# Designing a minibinder for a YCII-related domain

The target is a YCII-related domain-containing protein from the Terrabacteria group: MRYAMMICVDESEAGTTTESSDDNGMQEIYAWFEKWAGAGKIADGGAELQSVSTARTVRGAGADRSVTDGPFIETKEAVAGFVILEAESLDEALEVASTWPGLSYPSVAVEVRPTVDHSGDMG

The starting binder has 68 residues: SPSVLSPLEQEQVRRLARVVGVKDPEAALKVVDEKFRRYRKETGLPKGRPDFTMIVLFSFIMEYKRSQ

Predicted starting complex, target first:
Amino acid sequence: MRYAMMICVDESEAGTTTESSDDNGMQEIYAWFEKWAGAGKIADGGAELQSVSTARTVRGAGADRSVTDGPFIETKEAVAGFVILEAESLDEALEVASTWPGLSYPSVAVEVRPTVDHSGDMG
Amino acid sequence: SPSVLSPLEQEQVRRLARVVGVKDPEAALKVVDEKFRRYRKETGLPKGRPDFTMIVLFSFIMEYKRSQ
């Protein structure tokens, strides 16, 4: 079963800095991907998202359509990227996600949510 | 077009491609490097945090693997 692993960041805090996460941060992230991809637990790499300030929210249809700046709901941590996990259970998906090296920063949280699997319908 | 991946990043792409079963990691690297160059050009984003860079590189590795 596939799980969305959303990496959420509080952009108002001192966020990412390439200087403080140069070689050591890269080594930890690389090791995370090597470990879990090697175990078959990462189905896809997902994507990186731009700042929440670039978000636009569309509501309504036809003449009632509106577009507003920002995400559909303001949150402390906003989704900054995601990974698609392949796991046998939510507990296993949480094991994988709990080892995400970015969790060492208090500004980072990870949300895990099961996907609805439609891949079998497509063959 | 010149590589935008550091030598360290290039080696990490090769190693990760091998881990996920890509038969020719060097061929994968060439494709992934070109895709990452385009990604940075089109988005205008600076090379960001290592964790998000690796997410993007891994997605390109998996796309390459599926195209084989």

The site spans a target helix bearing Met26, Tyr30 and Phe33, a loop from Ile42 to Gly46, and strands bearing Ile7, Ala47 and Val83. The binder lays its first and third helices against this surface, while the loop before its third helix reaches the strands. Structures and outcomes alike are predictions, with no affinity measurements behind them. Each variant makes one swap in the incumbent, the best design so far.

1. What happens when R49Y puts an aromatic ring in the binder's loop? Predicted binding is essentially unchanged, and the incumbent stays. Arg49 only grazes target Val9, Thr18 and Val108, and tyrosine merely brushes Ala14, so neither seems to contribute much in this pose.

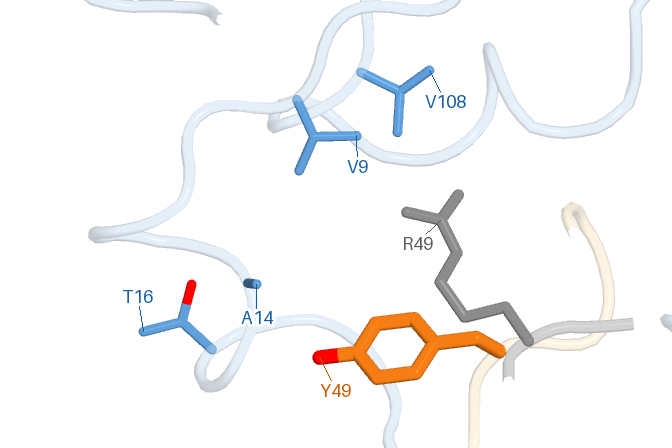
R49Y, with the old side chain gray, the new one orange, and target Val9, Ala14, Thr16 and Val108 blue. Here and below, any dashes link polar atoms that lie close in one sampled model; the description keeps to bonds found in a majority of the models.

2. Does S59I, adding a branched hydrocarbon to the third helix, help? The variant comes out about level in the prediction and is set aside. Serine touches target Gly45, and isoleucine extends to Gly46, but extra nonpolar contact with this loop apparently earns little.

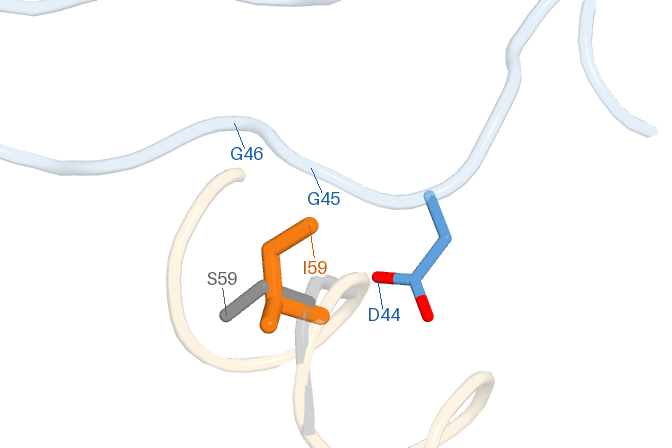
S59I beside target Asp44, Gly45 and Gly46.

3. How does Q12K, a positive charge on the first helix, fare? Computed binding holds about steady, so Gln12 stays. Lysine keeps the contact with target Tyr30 and adds a hydrogen bond to Gln27, which perhaps only replaces one with water.

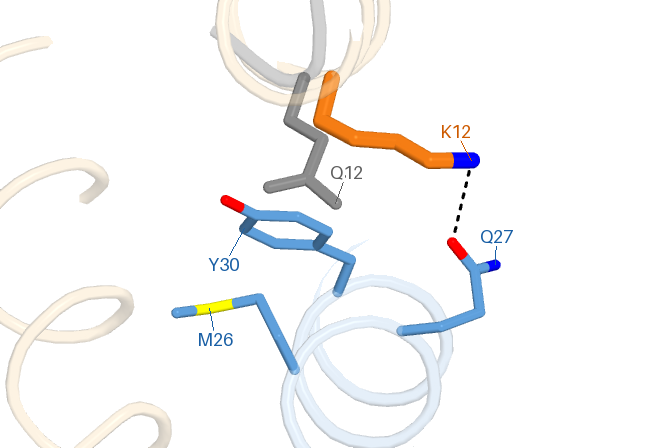
Q12K beside target Met26, Gln27 and Tyr30.

4. What does I55H do in the third helix? It comes out far behind in the prediction. Ile55 nestles among target Phe33, Ala47, Val83 and Trp100, whereas the variant cannot be placed reliably. A polar ring probably suits this greasy pocket poorly.

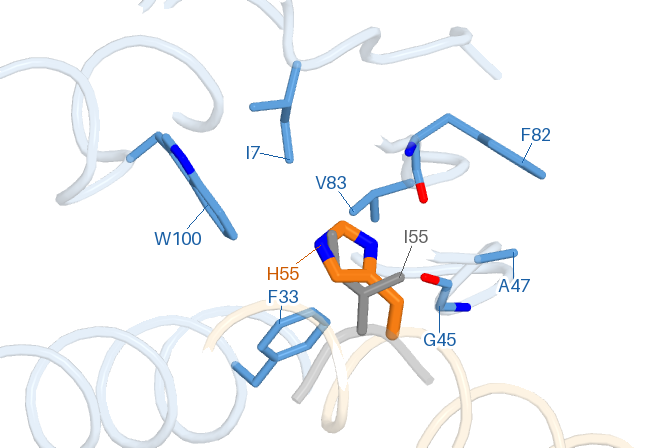
I55H amid target Ile7, Phe33, Gly45, Ala47, Phe82, Val83 and Trp100.

5. Does enlarging a side chain early in the first helix, with L8F, matter? Predicted binding is about the same, and leucine stays. Leu8 skims target Met26, while phenylalanine rests against both Met26 and Gln27. Added contact need not bring an advantage.

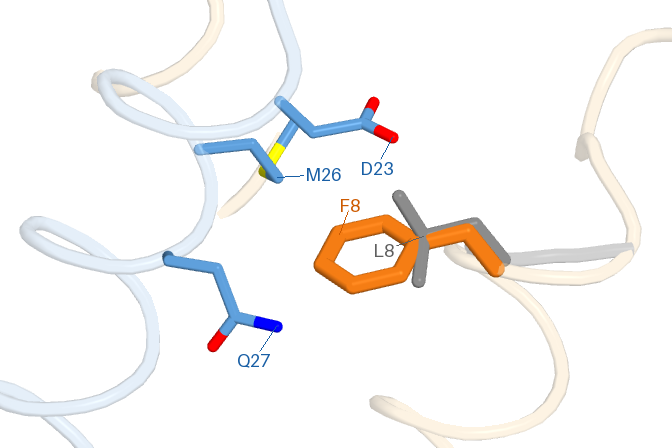
L8F near target Asp23, Met26 and Gln27.

6. What about I55Q, which offers that nonpolar pocket a flexible amide? Computed binding goes down sharply. No dependable pose emerges to replace isoleucine's fit against target Phe33 and Val83. Together with histidine, this suggests a cost for burying polar atoms here.

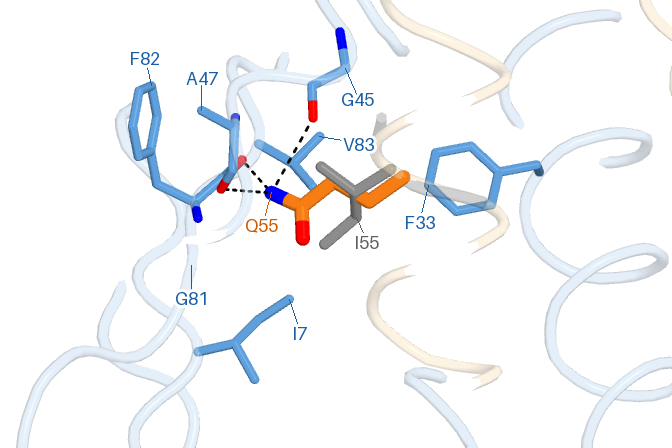
I55Q amid target Ile7, Phe33, Gly45, Ala47, Gly81, Phe82 and Val83.

7. How does the first helix take L16Y? Predicted binding is greatly reduced. Leu16 lies against target Phe33 and Glu34, and with tyrosine the binder's placement becomes uncertain. The larger ring may crowd the meeting helices.

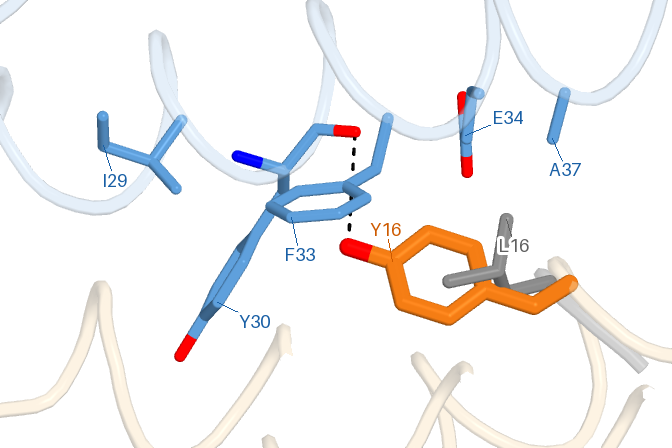
L16Y facing target Ile29, Tyr30, Phe33, Glu34 and Ala37.

8. What follows when S59Q gives the third helix a longer polar side chain? Predicted binding is improved, and this variant becomes the incumbent. Where serine meets only target Gly45, glutamine lies along Asp44 to Gly46 and hydrogen bonds to the backbone of both glycines. Since isoleucine also reaches Gly46 without benefit, these bonds are the likely difference.

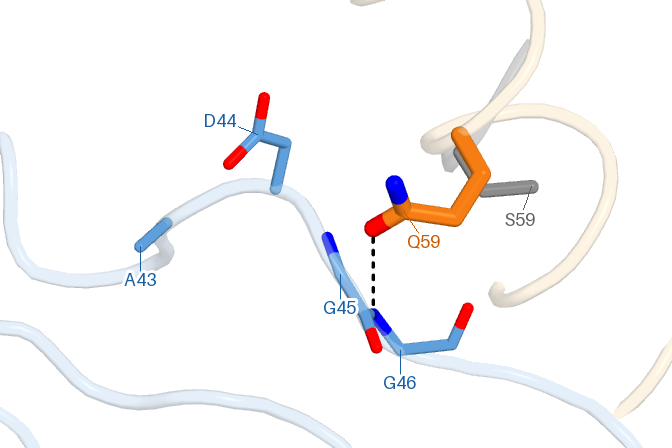
S59Q beside target Ala43, Asp44, Gly45 and Gly46.

9. Does Q12M, trading an amide for a nonpolar chain on the first helix, change things? Computed binding goes up, and Met12 joins Gln59 in the incumbent. Glutamine leans on target Tyr30, while methionine also covers Met26 and Gln27. Binder Arg15 gains contact with target Tyr30 but loses its salt bridge to Glu34. Hydrophobic coverage plausibly supplies what lysine does not.

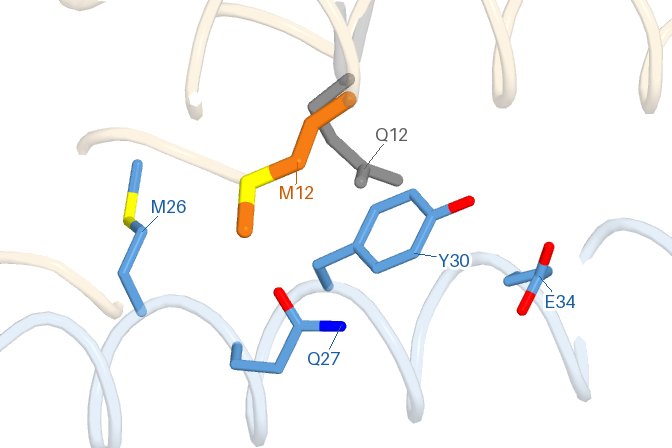
Q12M facing target Met26, Gln27, Tyr30 and Glu34.

10. What is the effect of L57N in the third helix? The variant falls far behind in the prediction. Leu57 hardly reaches target Met26, and asparagine makes no lasting target contact, so these contacts do not explain the drop. Leucine may support the binder's own fold.

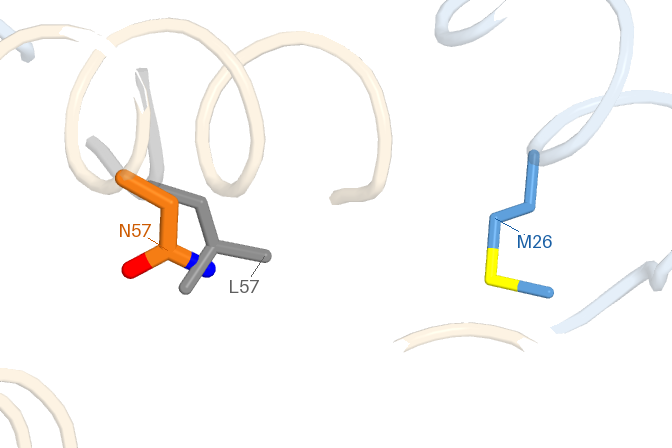
L57N near target Met26.

11. Where does L16W, an indole on the first helix, land? Far behind in the prediction. In the incumbent, Leu16 fits against target Tyr30, Phe33 and Glu34. Tryptophan, like tyrosine, yields no trustworthy pose, again suggesting limited room.

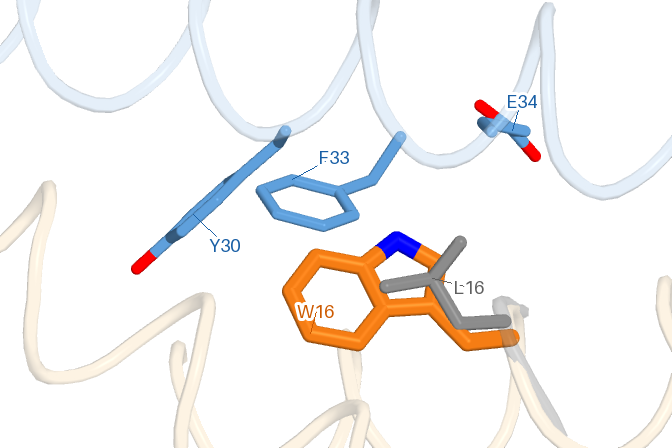
L16W facing target Tyr30, Phe33 and Glu34.

12. And L16F, a ring without polar atoms? Computed binding goes down steeply. Phenylalanine meets the same target residues as leucine, but binder Met12, Thr53 and Ile55 lose touch with target Gln27, Met26 and Trp100, respectively. Accommodating the ring seems to disturb the wider interface.

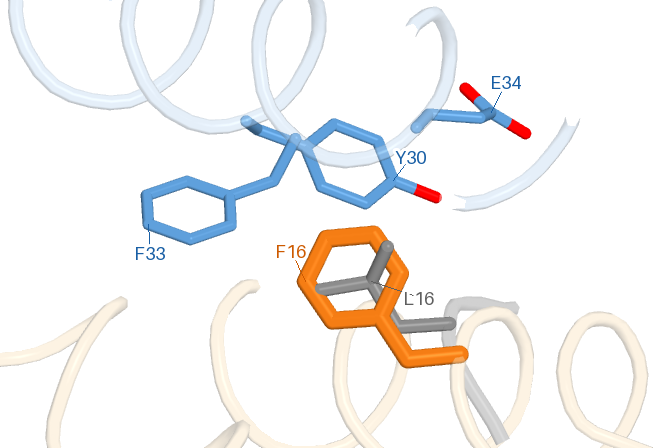
L16F facing target Tyr30, Phe33 and Glu34.

13. How does F52V, a smaller hydrophobe in the binder's loop, perform? Predicted binding is much reduced. Phe52 spans target Ile7, Val9, Glu48, Ala80 and Gly81, and valine retains only Glu48 and Ala80. It appears too short to cover these strands.

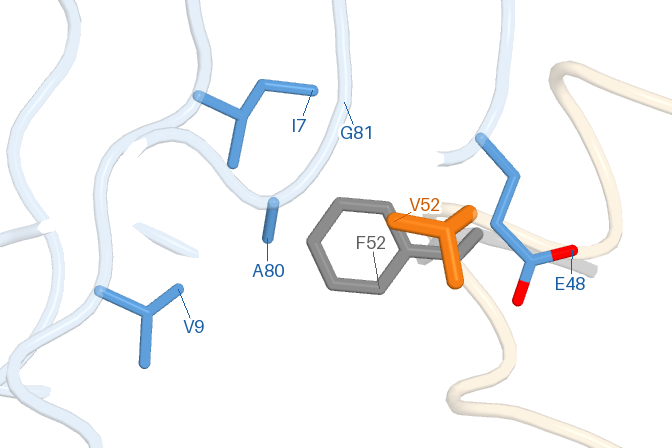
F52V against target Ile7, Val9, Glu48, Ala80 and Gly81.

14. Does the unbranched chain of L16M suit the first helix? It comes out behind in the prediction, though less severely than the aromatics. Contacts with target Tyr30, Phe33 and Glu34 persist, and binder Arg15 regains its salt bridge, leaving the decline unexplained. Leucine's compact shape may simply fit better.

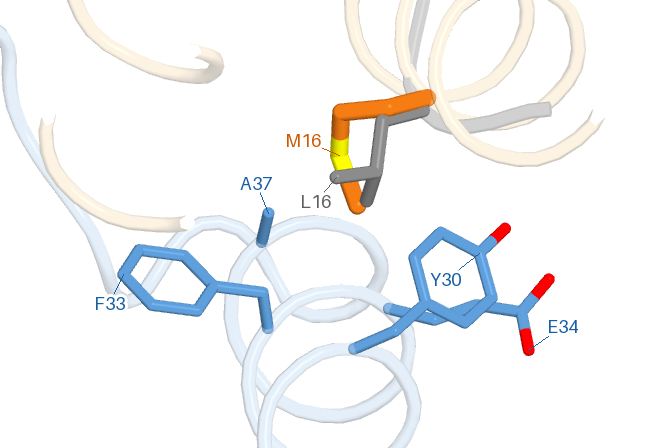
L16M facing target Tyr30, Phe33, Glu34 and Ala37.

15. What comes of F58L in the third helix? Computed binding goes down a long way. Phe58 bridges target Phe33, Ala37 and Ile42, whereas leucine reaches only Phe33. The ring probably fills the space between the target's helix and loop.

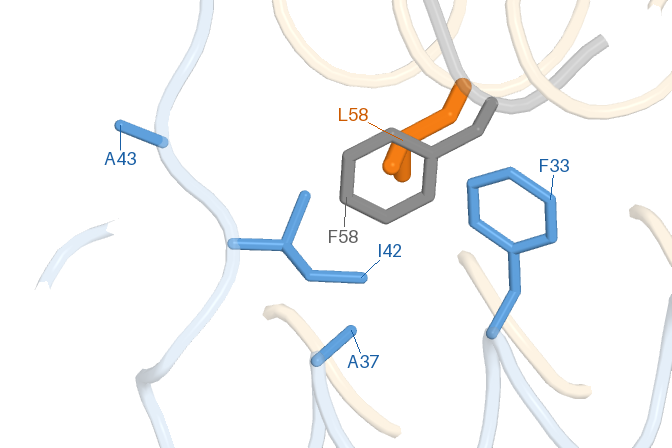
F58L beside target Phe33, Ala37, Ile42 and Ala43.

16. Does moving a methyl branch in the third helix, with I55L, make a difference? This variant comes out ahead in the prediction and becomes the incumbent. Leucine keeps target Phe33, Ala47 and Val83 but leaves Trp100, and the pose shifts. Binder Pro46 now meets target Ser51, and binder Arg49 hydrogen bonds to the backbone of target Leu49, while binder Asp51 leaves target Ile29 and Trp100. The gain may come from this reseating, with the pocket still nonpolar.

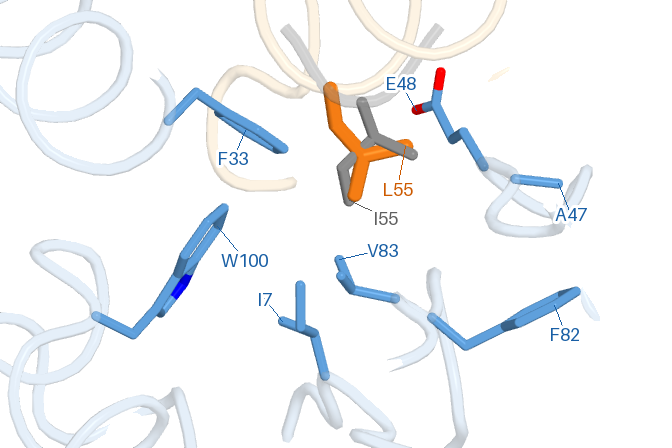
I55L amid target Ile7, Phe33, Ala47, Glu48, Phe82, Val83 and Trp100.

17. What does F52L do in the binder's loop? Predicted binding is heavily reduced. Like valine, leucine holds target Glu48 and Ala80 but misses Ile7 and Gly81. The pose shifts, and binder Arg49 loses its salt bridge to target Glu48. Both swaps point to a need for the ring's reach.

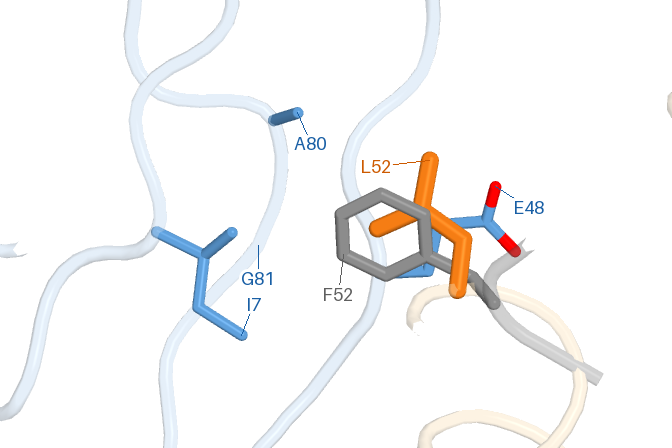
F52L against target Ile7, Glu48, Ala80 and Gly81.

The best design carries Q12M, I55L and S59Q, and comes out far ahead of the start in the prediction, with a confidently modelled interface: SPSVLSPLEQEMVRRLARVVGVKDPEAALKVVDEKFRRYRKETGLPKGRPDFTMLVLFQFIMEYKRSQ

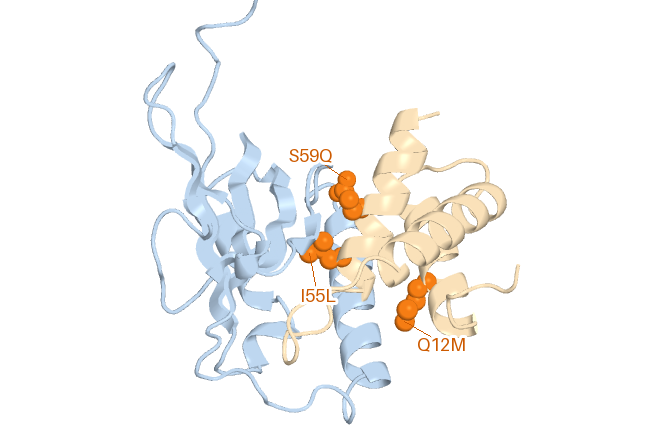
The final complex, with the target pale blue, the binder pale orange, and binder Met12, Leu55 and Gln59 as orange spheres.

So what does this target want? The predictions favor a closely fitted hydrophobic center: binder Leu16 against the target helix, Leu55 in the pocket of target Phe33, Ala47 and Val83, and phenylalanines at binder positions 52 and 58, reaching target Ile7 and Ile42, respectively. Around it, they favor methionine at binder position 12 over target Met26 and Tyr30, and glutamine at 59 to hydrogen bond with the target loop's backbone. In the binder, they argue against polar side chains at 55, aromatics or methionine at 16, smaller hydrophobes at 52 or 58, and asparagine in place of Leu57, however little that leucine touches the target.